# Mutating a minibinder against a TonB family protein

The target was a TonB family C-terminal domain-containing protein from Bacteroidota.

Target sequence: MKKTLLLVFITLIGISFAKAQKPDTIKDPVTDTTIFASVQHQPEFPGSNDQFSAYIAKNIRYPKDAREKTKQGRVIVQMIIEKDGSISHVKIVRKIFPSLDAEAVKVISSSPKWNPGMQNGYPVRVIYTMPISFNLGRTSP

Starting minibinder: SRLHFQLLRDDENGRIRARIEIDGVEILTLEANASDDEERARALEKFIDAAEMSRDDSEFPDEIEEAIEELEEELEELQQ

Backbone model:
Amino acid sequence: MKKTLLLVFITLIGISFAKAQKPDTIKDPVTDTTIFASVQHQPEFPGSNDQFSAYIAKNIRYPKDAREKTKQGRVIVQMIIEKDGSISHVKIVRKIFPSLDAEAVKVISSSPKWNPGMQNGYPVRVIYTMPISFNLGRTSP
Amino acid sequence: SRLHFQLLRDDENGRIRARIEIDGVEILTLEANASDDEERARALEKFIDAAEMSRDDSEFPDEIEEAIEELEEELEELQQ
Repeated sequence: MKKTLLLVFITLIGISFAKAQKPDTIKDPVTDTTIFASVQHQPEFPGSNDQFSAYIAKNIRYPKDAREKTKQGRVIVQMIIEKDGSISHVKIVRKIFPSLDAEAVKVISSSPKWNPGMQNGYPVRVIYTMPISFNLGRTSP
Repeated sequence: SRLHFQLLRDDENGRIRARIEIDGVEILTLEANASDDEERARALEKFIDAAEMSRDDSEFPDEIEEAIEELEEELEELQQ
């Protein structure tokens, strides 16, 4: 009873101030709907950048139809790296060829969890963009 | 549905935030570090990308598109 009354009072006051003011600083808490476009510490593939390149080289498959038609290039992929390091909302922003595009999504979606982005010592959701390279005779990004 | 779009600059801490609410419910908040107009422009470009991702999954795609248009106007103003 007393805890409920205190919580309701604080919530109402907080809402009124947030709606009535144009604050000079951002003080509202980070929520589950918050996505960061830049952070103090970027998300990282577990281990190192060399480990990410090795993951891509080991897991990417050059589709037969794309190889036969000599399709190659860089598929640009965007994603959300979640607070727990999981990858969500994988989107292609630059398409090359349907089977290359699908392979890029597949290899990113199969990724182990990343180290999440960090802001003020807390893990946060980050929008992240990266290329996946398809070169005939090579499988590196 | 009623869109409420808010863009805030926090010059003291070098931050920028866009908040998108529909019918009083927060749908998306976008945050970035930005200490000058060049960084703010880059942040707005990424905010547009994130809002487009949210639009693709949303039951309110027209309202989120409206918010994207607001973000594009802000970006255009910074680039002038």

All structures and changes in binding described here came from prediction, not measurement.

## Variant 1: R15D/I27L/L28I

R15D/I27L/L28I was a poorer predicted binder than the starting design, which remained the parent sequence. Binder R15, on strand 2, had grazed target I26, F36 and Q119, whereas the shorter aspartate made no lasting contact. On binder strand 3, position 27 still brushed target T33 and position 28 still rested against target I35.

The binder shifted, however, losing the hydrogen bond from its E26 to target T31 and the contact of its M53 with target K91. Those losses may explain the result, but they could not be traced to any one mutation.

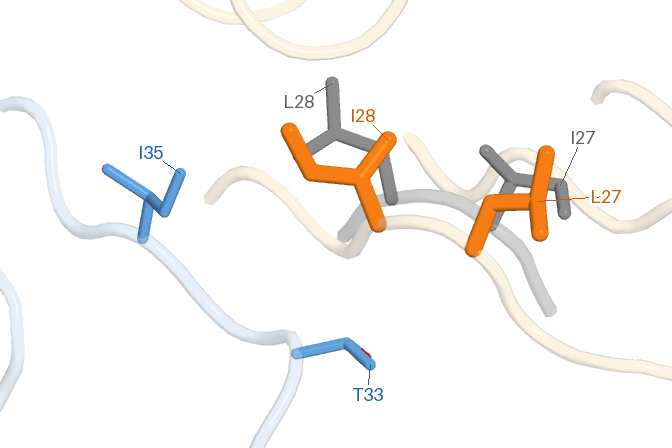
Binder L28I and I27L with target T33 and I35, showing old side chains in gray, new ones in orange and target residues in blue. In every panel, a dashed line is a polar contact in that particular model; the text follows the consensus of the predictions, so the two can differ.

## Variant 2: E52Q

E52Q left predicted binding about unchanged and was not kept. Binder E52, on helix 1, had formed a salt bridge with target K91, which the neutral glutamine only skimmed. Binder L8 meanwhile gained a contact with target D24. The salt bridge appeared dispensable, perhaps because binder D56 also offered that lysine a negative partner.

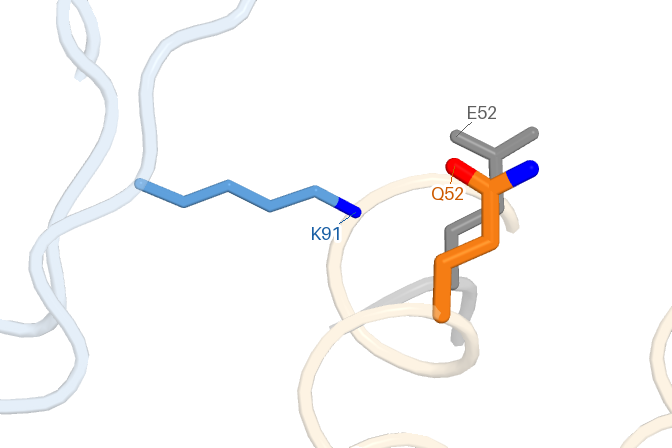
Binder E52Q with target K91.

## Variant 3: I16V/D49E

The calculation disfavored I16V/D49E, so the parent sequence stood. Binder I16, on strand 2, had made only glancing contact with target I26, while D49, on helix 1, had lain against target Q78 and hydrogen-bonded to it. The variant could not be placed reliably on the target, leaving no new contacts to interpret. Glutamate keeps the charge but adds a methylene, which may have fitted less well beside Q78, although I16V could also have contributed.

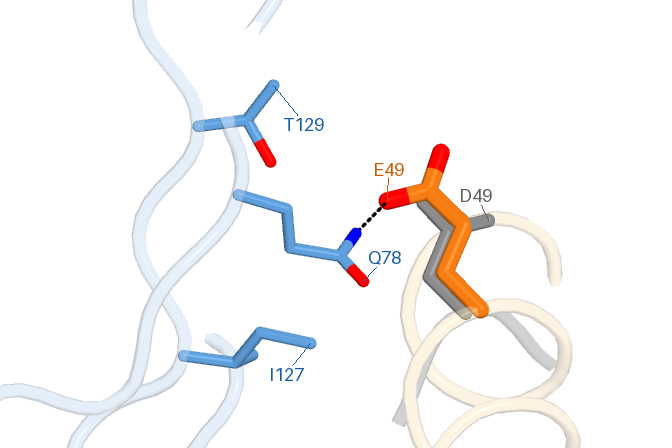
Binder D49E with target Q78, I127 and T129.

## Variant 4: E31R

E31R was a better predicted binder and became the parent sequence. Binder position 31, on strand 3, paired its backbone with target I35 and A37 and lay against target T34 and F36. Arginine preserved all of this and, in a shifted pose, added hydrogen bonds to the backbone of target D28 and P29.

Arginine is long and can donate hydrogen bonds to backbone carbonyls, which a charged glutamate cannot. Its positive charge probably also suited this acidic target loop.

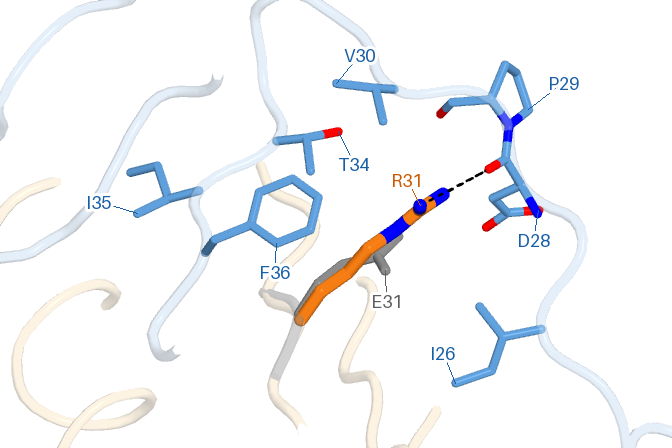
Binder E31R with target residues including D28, P29, T34 and F36.

## Variant 5: R17K/I27Y/D49E

R17K/I27Y/D49E was strongly disfavored by the calculation and was dropped. Binder R17, on strand 2, had formed a salt bridge with target D28, but lysine held no stable contact despite having the same charge. Binder Y27 only brushed target T33, as isoleucine had. Binder E49 kept the hydrogen bond to target Q78 and added one to T129, but no longer nestled against Q78, and the pose moved.

Losing arginine's reach and broad guanidinium group was a plausible cause, though the other mutations may have shared the blame.

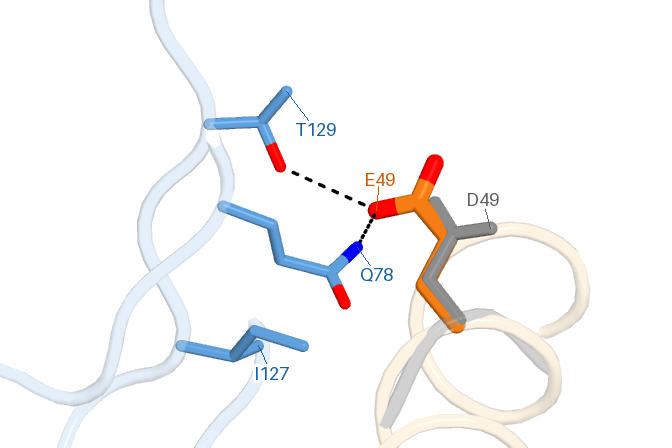
Binder D49E with target Q78, I127 and T129, the old binder superimposed on the new pose.

## Variant 6: R9Y/K46I

R9Y/K46I was favored by the calculation, and both mutations joined E31R in the parent sequence. Binder position 9, on strand 1, had no persistent target contact before or after. On helix 1, binder K46 had touched target A37, while isoleucine reached both A37 and I127. A branched hydrocarbon plausibly suited this nonpolar patch better than lysine, but K46I was never tested alone.

As the pose adjusted, binder D49 gained a salt bridge with target K91 and binder N33 settled against target S38. Binder F47 and M53 lost contact with target A37 and M79, respectively.

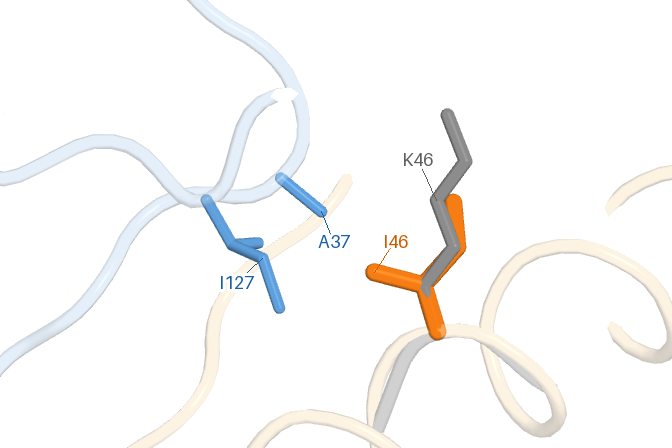
Binder K46I with target A37 and I127, the old binder superimposed on the new pose.

## Variant 7: D10F/M53A/E70I

D10F/M53A/E70I was a far poorer predicted binder and was discarded. In the parent, binder D10 on strand 1 had contacted target I26, and binder E70 on helix 2 had contacted target I10. Binder M53, on helix 1, had spread across target Q78, I80, H89, K91 and I127.

No dependable complex emerged for the variant. Alanine cannot fill the space of a long, flexible methionine, making M53A a natural suspect, although its effect was not isolated.

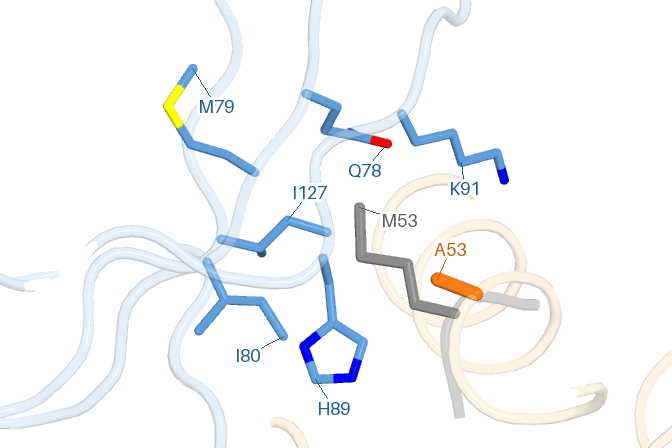
Binder M53A with target Q78, M79, I80, H89, K91 and I127, the variant superimposed on the earlier pose.

## Variant 8: F5K

The calculation heavily disfavored F5K, and the parent sequence was retained. Neither side chain at this strand 1 position engaged the target consistently. The binder moved and even gained contacts, from its R15 to the backbone of target S38 and from its L30 to target I35, so the contacts did not explain the drop. Replacing an aromatic ring with a charge may have disturbed the binder's own packing.

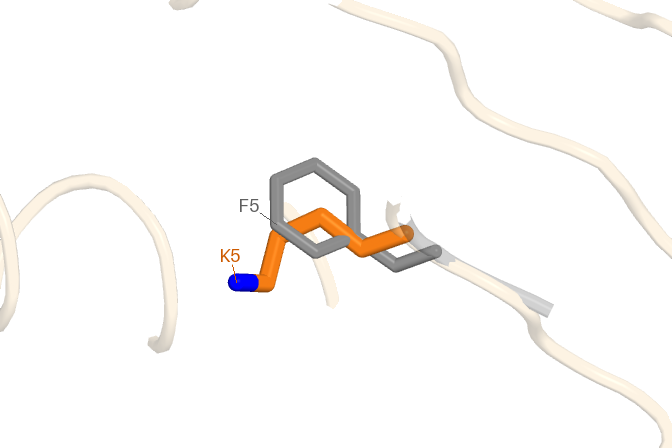
Binder F5K, with the old binder superimposed on the new pose and no target residue near enough to draw.

## Variant 9: H4P/N13Y

H4P/N13Y gave a much poorer predicted binder and was not carried forward. Binder position 4, on strand 1, and position 13, in a loop, lacked stable target contacts in both designs, yet the pose changed. Proline has no backbone NH and often disrupts strands, so an effect on the fold was plausible, without ruling out N13Y.

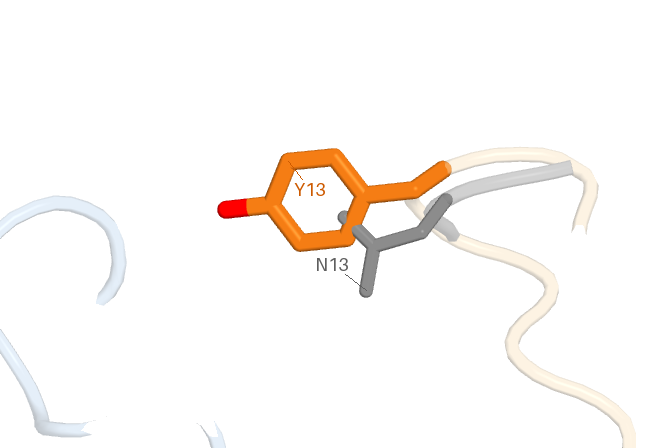
Binder N13Y, with the old binder superimposed on the new pose and no target residue within drawing range.

## Variant 10: I27F

I27F was disfavored by the calculation and set aside. On binder strand 3, phenylalanine merely grazed target T33, like the isoleucine before it, and the pose shifted. The contacts offered no clear explanation. Leucine and tyrosine had also appeared here in poorer predicted binders, albeit with other mutations, so isoleucine's strand-friendly β-branching may have mattered.

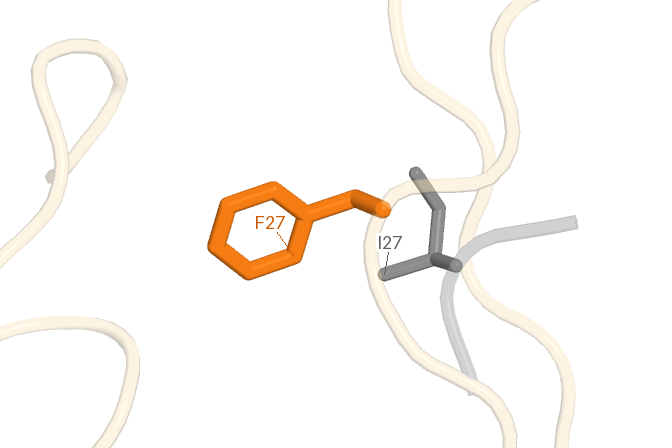
Binder I27F, with no target residue close enough to show.

## Variant 11: E66Q

With E66Q, predicted binding was about the same, and the parent sequence stayed. Neither glutamate nor glutamine at this helix 2 position held on to the target. Although the pose moved, the charge seemed to matter little.

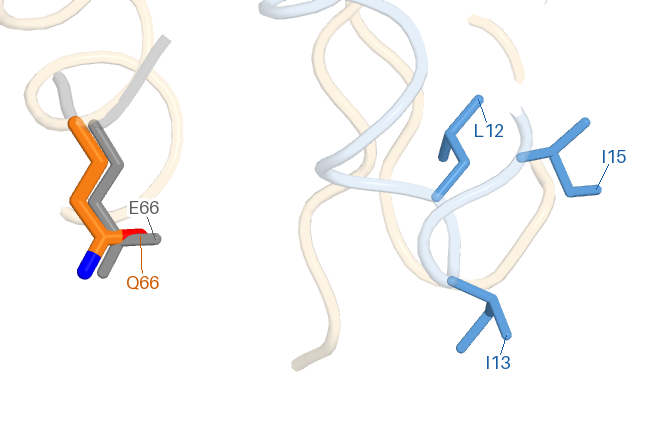
Binder E66Q with target L12, I13 and I15.

## Variant 12: R2L/D49L

R2L/D49L was a poorer predicted binder and was rejected. Binder L2, in a loop, gained only a faint contact with target I10. Binder L49 met target V93 but gave up aspartate's hydrogen bond and packing with target Q78 and its salt bridge with target K91. In the shifted pose, binder M53 also lost Q78 and K91.

Leucine cannot satisfy an amide or pair with a lysine, so the new hydrophobic contact probably failed to repay the polar losses, though R2L was not tested separately.

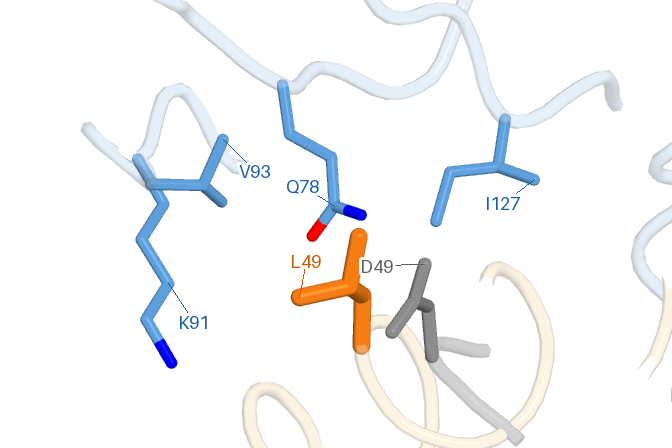
Binder D49L with target Q78, K91, V93 and I127.

## Variant 13: R2Y/E26Q/D57E

R2Y/E26Q/D57E was sharply disfavored by the calculation, leaving the parent sequence in place. Binder position 2 remained without a lasting contact. On helix 1, binder E57 kept aspartate's hydrogen bond to target H89 and added packing against it. The visible loss in the altered pose was on strand 3, where binder E26 had hydrogen-bonded to target T31 and T33, which glutamine scarcely reached. A carboxylate is a stronger acceptor than an amide, which pointed to E26Q without proving it responsible.

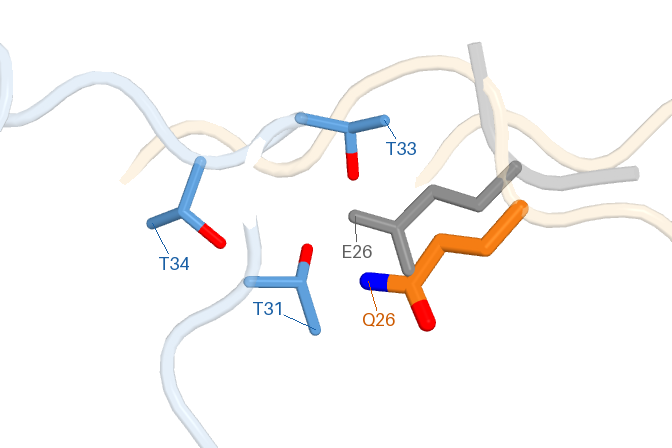
Binder E26Q with target T31, T33 and T34.

## Variant 14: L7F/R17A/R31D

L7F/R17A/R31D was a far poorer predicted binder and was not adopted. Its placement on the target was too uncertain to assign contacts. Binder L7, on strand 1, had made no regular contact, but binder R17 had touched target I26 and formed a salt bridge with target D28, whose backbone accepted a hydrogen bond from binder R31. Removing both arginines and adding an acid near D28 probably spoiled the charge match, although the individual effects were unresolved.

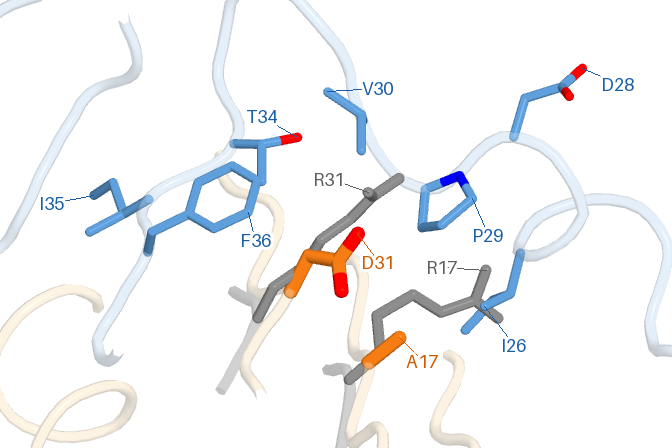
Binder R31D and R17A with target residues including I26, D28, T34 and F36.

## Variant 15: E26I

The calculation strongly disfavored E26I, so glutamate stayed. Isoleucine cannot form side-chain hydrogen bonds, and binder position 26 was left with only a backbone hydrogen bond to target T33 and none to T31. The pose shifted, and binder R31 lost its contact with target T34. This single mutation supported the inference that the target's threonine-rich loop preferred a carboxylate here.

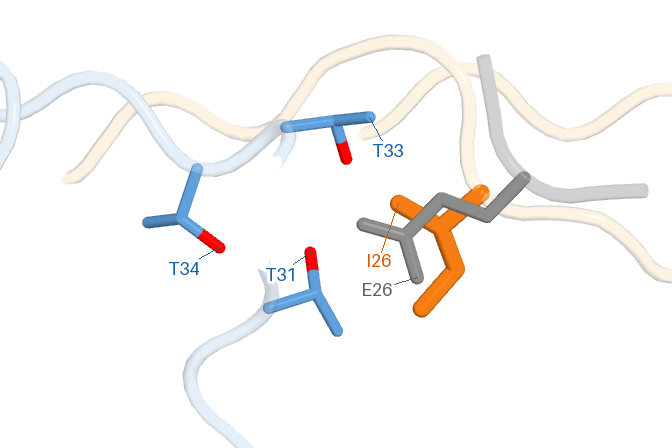
Binder E26I with target T31, T33 and T34.

## Variant 16: L3M/A67M/E74H

L3M/A67M/E74H was a better predicted binder, and all three mutations were kept. Binder L3, on strand 1, had brushed target L12, while methionine made no sustained contact. Binder positions 67 and 74, on helix 2, made none before or after.

The pose changed, bringing binder E26 more snugly against target T31 and binder L30 against target I35. The benefit was therefore probably indirect, perhaps through the binder's internal packing, and could not be assigned to one mutation.

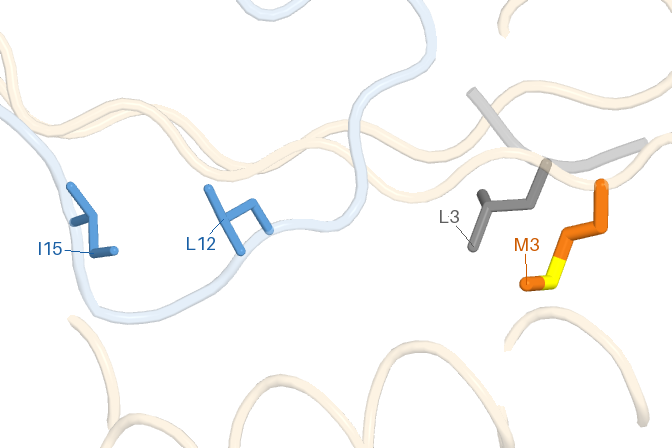
Binder L3M with target L12 and I15.

## The resulting design: L3M/R9Y/E31R/K46I/A67M/E74H

Variant 16 was the best overall and a far better predicted binder than the starting design, with a confidently modelled interface.

Final sequence: SRMHFQLLYDDENGRIRARIEIDGVEILTLRANASDDEERARALEIFIDAAEMSRDDSEFPDEIEEMIEELEEHLEELQQ

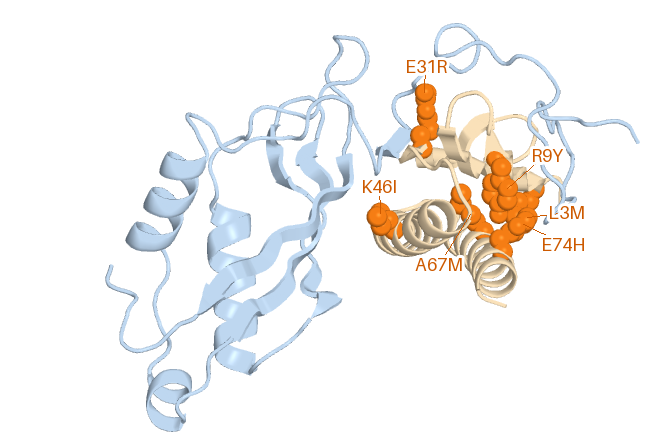
The final complex, with the target in pale blue, the binder in pale orange and side chains that differ from the start as orange spheres.

## What this target wanted from a binder

The predictions favored a binder strand paired with the target's backbone, through binder T29 and R31 against target T33, I35 and A37. Around it, they favored a glutamate at binder position 26 for target T31 and T33, and arginines facing target D28. R31 was supported by a single mutation, R17 only by combined ones, and R19 only by its modelled salt bridge.

On binder helix 1, the favored arrangement put nonpolar I46 against target A37 and I127, and long, flexible M53 across the patch around target I80 and I127. Short, acidic binder D49 served target Q78 and K91, while binder D57 hydrogen-bonded to target H89. None of these was changed alone, so those preferences were less certain. The charges of binder E52 and E66 appeared optional.

The predictions argued against neutralizing binder E26, removing the arginines near target D28, shrinking binder M53, or making binder D49 longer or nonpolar. They also favored keeping binder F5 and I27 and, more tentatively, avoiding proline in strand 1, even though those positions had little or no contact with the target.